Biochemist: A phenylalanine sits in a loop beside a helix rich in charged residues. What protein does this site belong to?

Structural biologist: An N-acetyltransferase domain-containing protein from Nostocales. The structures we discuss are computed, and every effect on binding is a prediction from them, not a measurement.

Biochemist: The target sequence is MRIYRSQDRDSIIQMIDSIYKEYGDFIYLEGYDRDLLDIENNYFSNGNFWVETANNDDNKIIGSIAVKKELDYEDTALMKRFYLLPQYRGLGLAETLHDTVINWCKKNQISKLHLWSDTRFTRAHFFYQKNGYERGEMIDRNDGAMPYQEYYFMKLL

The starting design, a 66-residue minibinder, is RPPAFFDELSEEGQQRLIAFRARYEERFDEILADPSLSGEERGRAILEFLREDRRAFIELVAELRR

How do they meet?

Structural biologist: The binder's first helix lies along the target helix bearing Asp10, Gln14 and Asp17. Its second helix reaches target Lys21 and that loop phenylalanine, Phe26, while its N-terminal loop lies against target Glu22 through Gly24.

Biochemist: The first mutant puts asparagine in place of binder Glu25. What happens?

Structural biologist: Glu25, on the first helix, only grazes target Gln14 and Ser18. The mutant is predicted to bind better and becomes the reference, the best design so far, on which new mutations are made and judged. Asn25 hydrogen-bonds to Gln14, and a shorter, neutral amide probably suits this rather acidic helix.

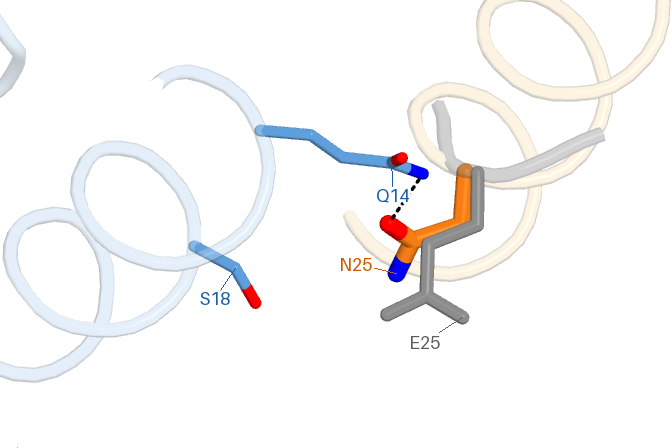
Asparagine (orange) in place of binder Glu25 (gray), with target Gln14 and Ser18 in blue. In every panel, a dashed line is a polar contact in that particular model; only those that persist from model to model count as bonds in the text.

Biochemist: What about serine in place of Phe57?

Structural biologist: That second-helix ring rests against target Lys21, Gly24, Asp25 and Phe26. Predicted affinity decreases sharply. No reliable bound arrangement emerges, but a small polar side chain presumably leaves that surface uncovered.

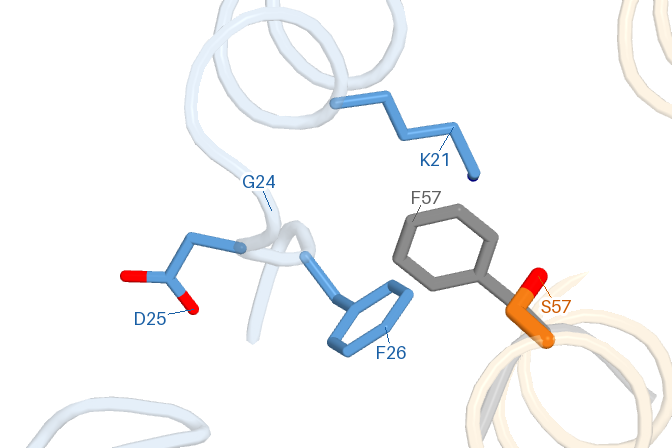
Serine in place of Phe57, with target Lys21, Gly24, Asp25 and Phe26.

Biochemist: And leucine in place of Phe57?

Structural biologist: This replaces the same ring between target Lys21 and Phe26, and the calculation strongly disfavors it. Again the binder cannot be placed with confidence. Hydrophobicity alone seems insufficient, so the site may need a broad, flat ring.

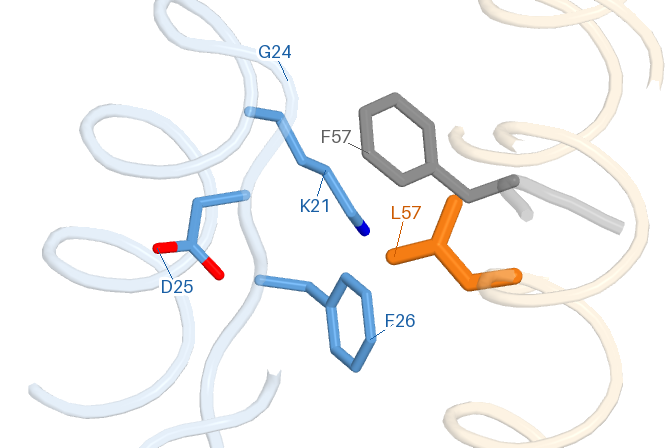
Leucine in place of Phe57, with target Lys21, Gly24, Asp25 and Phe26.

Biochemist: Suppose we combine tyrosine in place of Phe5, phenylalanine in place of Leu32 and glutamate in place of Asp53.

Structural biologist: Phe5 lies against target Tyr23 and Gly24, Leu32 skims Asp10, Ser11 and Gln14, and Asp53 forms a salt bridge with Lys21 near the like-charged Asp17. This mutant is predicted to bind far worse. It has no dependable placement. Each side chain grows, so crowding is plausible, but no single mutation can be blamed.

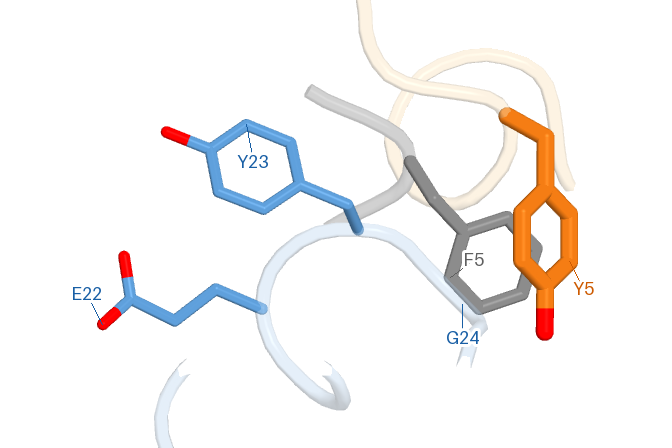
Tyrosine in place of Phe5, with target Glu22, Tyr23 and Gly24.

Biochemist: How does serine in place of Asp29 fare?

Structural biologist: Asp29, on the first helix, hydrogen-bonds to target Gln14. The mutation is predicted to weaken binding greatly. Yet serine keeps that bond, and the backbone of binder Asn25 gains one to Gln14. Binder Arg21 loses a salt bridge with target Glu22, but the contacts don't readily explain so large an effect.

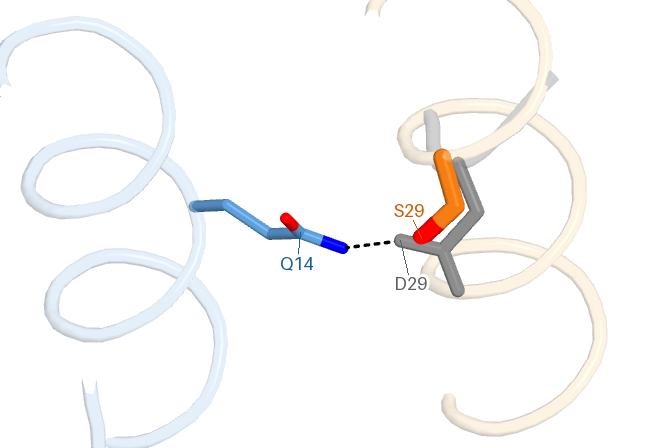
Serine in place of Asp29, with target Gln14.

Biochemist: What of leucine in place of Phe5, tyrosine in place of Phe20 and leucine in place of Gly43?

Structural biologist: Phe5 touches target Tyr23 and Gly24, Phe20 leans on target Lys21, and Gly43, in the second helix, has no lasting contact. Predicted affinity increases, and all three enter the reference. Leu5 makes a backbone-to-backbone hydrogen bond with target Glu22, Tyr20 stays against Lys21, and Leu43 reaches target Arg9 and Leu37. Binder Arg42 also gains a salt bridge with target Asp10. Leu43 may fill empty space and steady its helix, though the credit can't be divided.

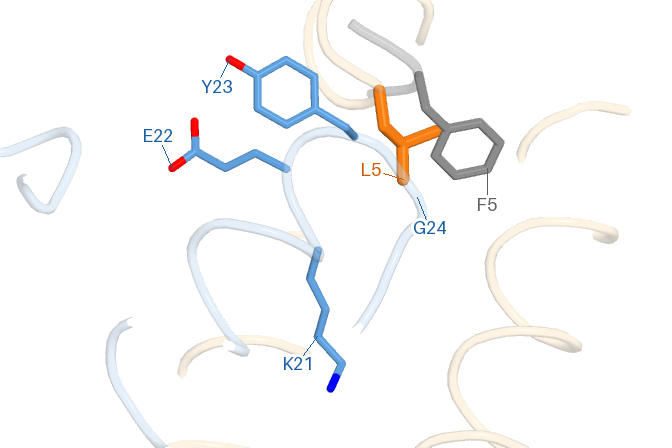
Leucine in place of Phe5, with target Lys21, Glu22, Tyr23 and Gly24.

Biochemist: And proline in place of Ala4?

Structural biologist: Ala4, in the N-terminal loop, brushes target Glu22 and Tyr23. Predicted affinity is essentially unchanged, so alanine stays. Proline settles against Tyr23, apparently adding little.

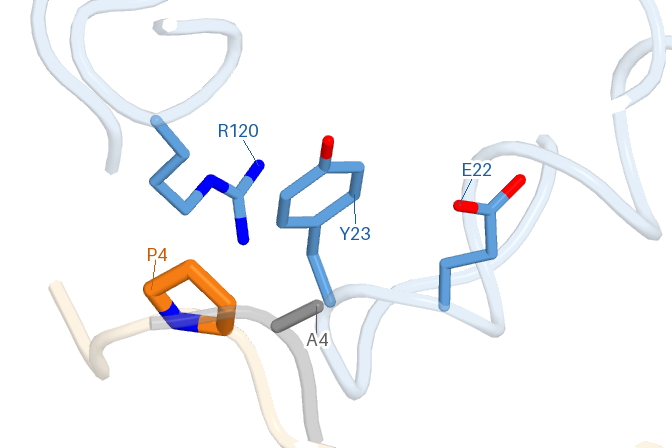
Proline in place of Ala4, with target Glu22, Tyr23 and Arg120.

Biochemist: What does alanine in place of Leu32 do?

Structural biologist: In the current reference, this first-helix leucine rests on target Asp10. The mutant is predicted to bind worse. Alanine makes no persistent contact, and binder Leu43 loses touch with target Leu37. Binder Phe28 now meets Asp10, but that seemingly cannot replace leucine's reach.

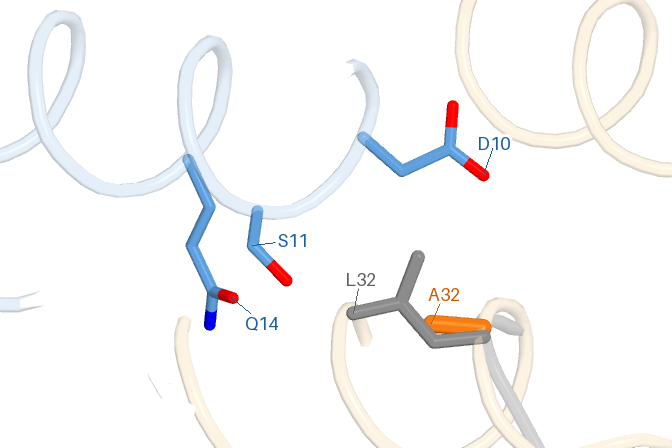
Alanine in place of Leu32, with target Asp10, Ser11 and Gln14.

Biochemist: And valine in place of Ile46?

Structural biologist: Ile46 meets target Asp10 from the second helix. The calculation favors this mutant, which becomes the reference. Valine touches the same residue, so the contacts don't explain the gain; perhaps the smaller side chain fits more easily.

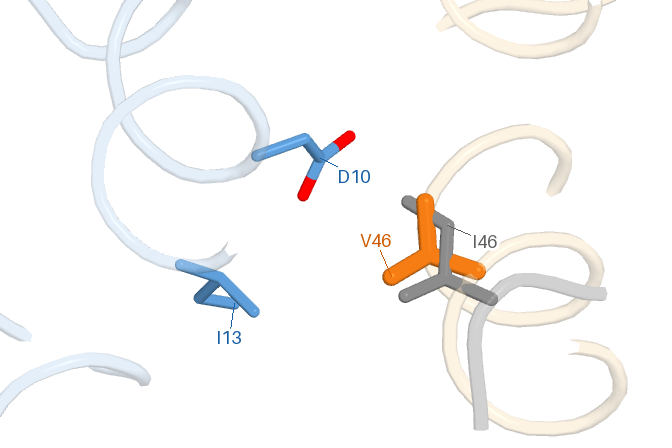
Valine in place of Ile46, with target Asp10 and Ile13.

Biochemist: What about glycine in place of Ser36?

Structural biologist: Ser36 sits in the loop between the binder's helices, with no regular target partner. The mutant is predicted to bind about as well and is not kept. Glycine has no partner either, which probably explains the indifference.

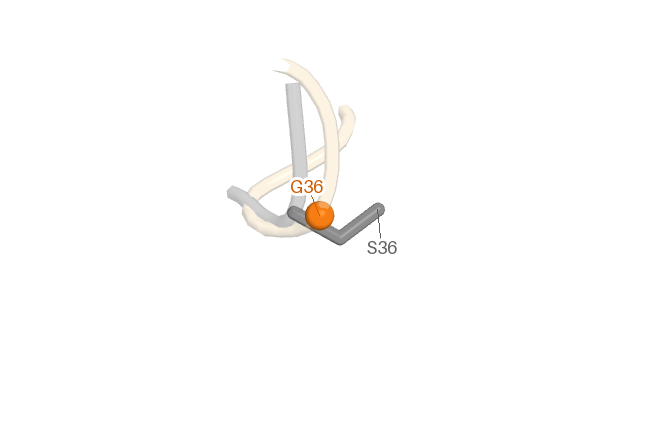
Glycine in place of Ser36, with no target residue near enough to show.

Biochemist: How about histidine in place of Phe28?

Structural biologist: Phe28, on the first helix, lies against target Gln14. Predicted affinity decreases steeply. Histidine still touches Gln14, but binder Asp29 loses its hydrogen bond there, and binder Leu32 leaves target Asp10. The smaller, more polar ring may support its neighbors less well.

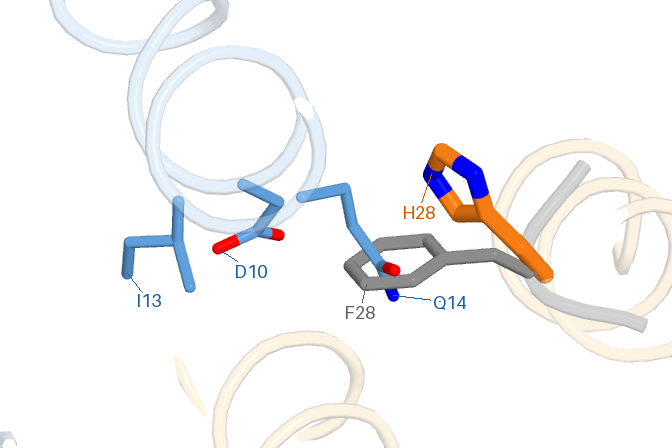
Histidine in place of Phe28, with target Asp10, Ile13 and Gln14.

Biochemist: And asparagine in place of Ala4?

Structural biologist: Alanine has only glancing contact with target Glu22 and Tyr23. The mutant is neither favored nor disfavored by the calculation, so the reference stands. Like proline, asparagine rests on Tyr23, suggesting a tolerant position.

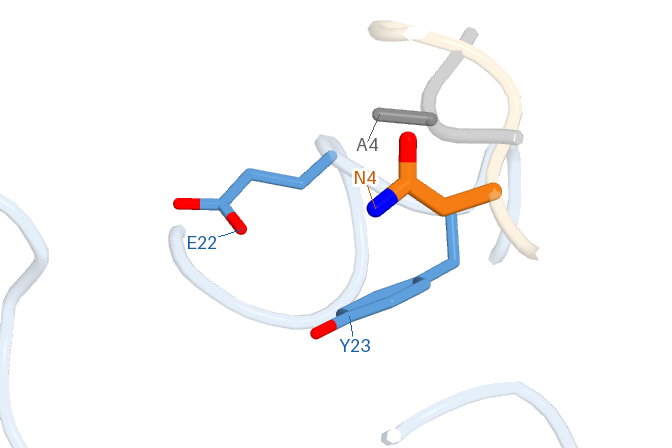
Asparagine in place of Ala4, with target Glu22 and Tyr23.

Biochemist: What happens with histidine in place of Phe6 and lysine in place of Tyr24?

Structural biologist: Phe6 grazes target Glu22, while Tyr24, on the first helix, lies against target Asp17 and hydrogen-bonds to it. The pair is predicted to weaken binding severely. His6 remains peripheral. Lys24 forms a salt bridge with Asp17 and a hydrogen bond to target Ser18, but also presses against the positive target Lys21. Repulsion and the lost ring may outweigh the new bonds, although neither mutation is isolated.

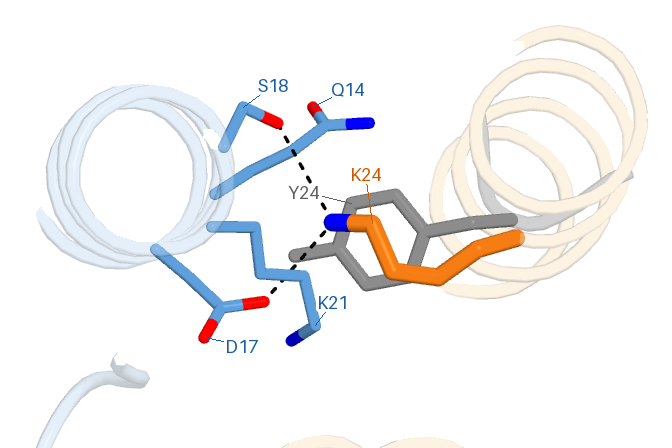
Lysine in place of Tyr24, with target Gln14, Asp17, Ser18 and Lys21.

Biochemist: Consider phenylalanine in place of Leu5, alanine in place of Arg21 and tyrosine in place of Phe57.

Structural biologist: Leu5 runs along target Glu22 through Gly24, binder Arg21 hardly reaches target Lys21 and Glu22, and Phe57 covers target Lys21, Gly24 and Phe26. Predicted affinity stays about level, and none is carried forward. Phe5 keeps leucine's contacts, Ala21 has no stable partner, and Tyr57 preserves the ring's packing while hydrogen-bonding to the Lys21 backbone. That fits an aromatic preference at 57, though opposing effects could be cancelling.

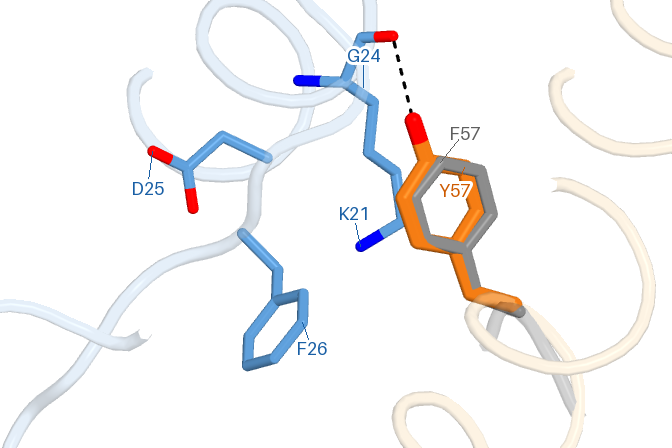
Tyrosine in place of Phe57, with target Lys21, Gly24, Asp25 and Phe26.

Biochemist: What about valine in place of Leu43?

Structural biologist: Leu43 spans target Arg9 and Leu37. The mutation is disfavored by the calculation. Valine only brushes Arg9 and misses Leu37, probably because it is too short. The backbone of binder Gly39 also loses its hydrogen bond to Arg9.

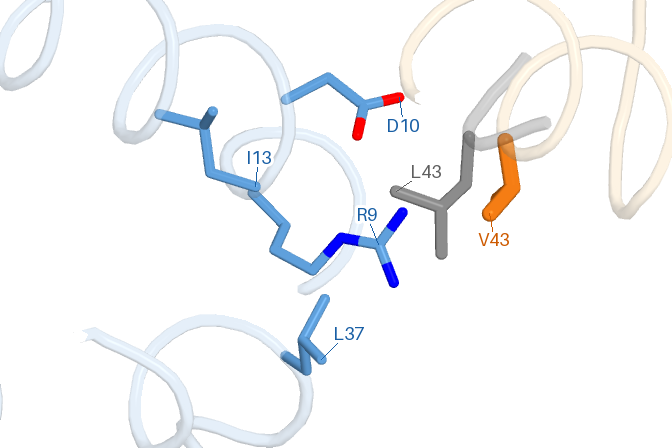
Valine in place of Leu43, with target Arg9, Asp10, Ile13 and Leu37.

Biochemist: And serine in place of Arg1, together with tyrosine in place of Phe28?

Structural biologist: Arg1 touches target Thr122, and Phe28 touches target Gln14. This mutant is predicted to bind better and becomes the reference. Ser1 just skims target Thr119 and Thr122. Tyr28 lies against target Asp10 and Gln14 and hydrogen-bonds to the backbone there. Its hydroxyl plausibly anchors the ring while preserving the packing, but serine's share is unknown.

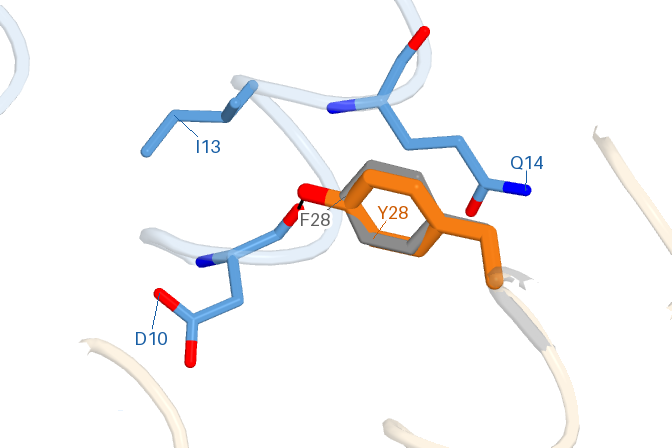
Tyrosine in place of Phe28, with target Asp10, Ile13 and Gln14.

Biochemist: How does phenylalanine in place of Leu43 fare?

Structural biologist: Leucine still sits against target Arg9 and Leu37. Predicted affinity hardly moves, so it stays. Phenylalanine keeps both contacts, though binder Gly39 loses its bond to Arg9, as it does with valine. Reach therefore seems to matter more than that bond.

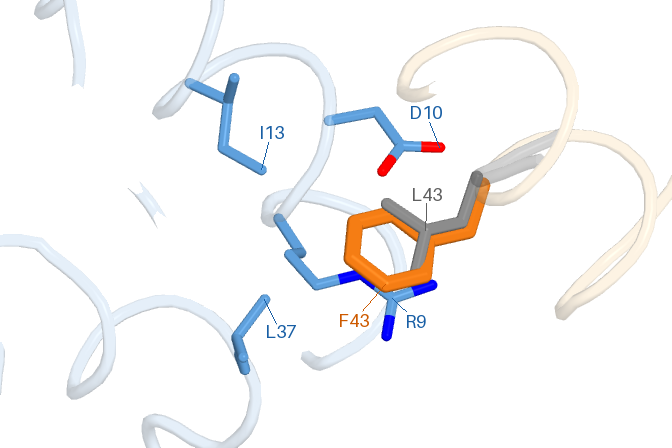
Phenylalanine in place of Leu43, with target Arg9, Asp10, Ile13 and Leu37.

Biochemist: Which design comes out best overall?

Structural biologist: The one carrying Ser1, Leu5, Tyr20, Asn25, Tyr28, Leu43 and Val46. It is predicted to bind far better than the starting design, and its interface is modeled with confidence. Its sequence is SPPALFDELSEEGQQRLIAYRARYNERYDEILADPSLSGEERLRAVLEFLREDRRAFIELVAELRR

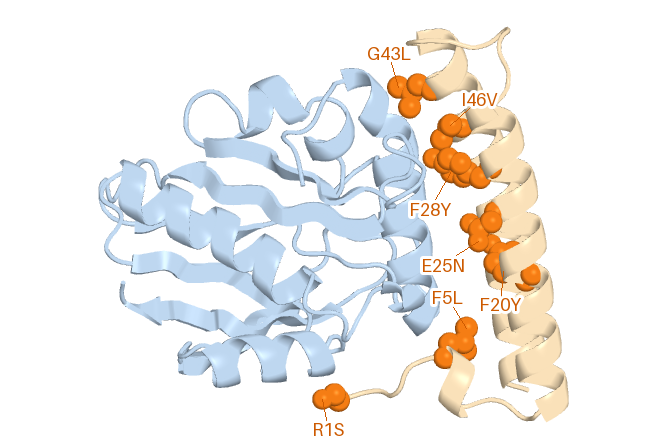
The final complex, with the target pale blue, the binder pale orange and side chains that differ from the start as orange spheres.

Biochemist: So what does this target want from a binder?

Structural biologist: The predictions favor an aromatic ring at binder position 57, against target Lys21, Gly24 and Phe26. Around target Gln14 they favor asparagine at 25, aspartate at 29 and a six-membered ring at 28, where tyrosine also reaches the backbone. Near target Arg9, Asp10 and Leu37 they prefer well-sized nonpolar side chains: leucine at 32, leucine or phenylalanine at 43, and valine at 46. Binder Tyr24 and Asp53, facing target Asp17 and Lys21, look worth keeping, though that evidence comes from combined mutations. Binder positions 4 and 36 appear tolerant.

The calculations argue against serine or leucine at 57, histidine at 28, serine at 29, shorter side chains at 32 or 43 and, less certainly, a positive charge at 24 beside target Lys21.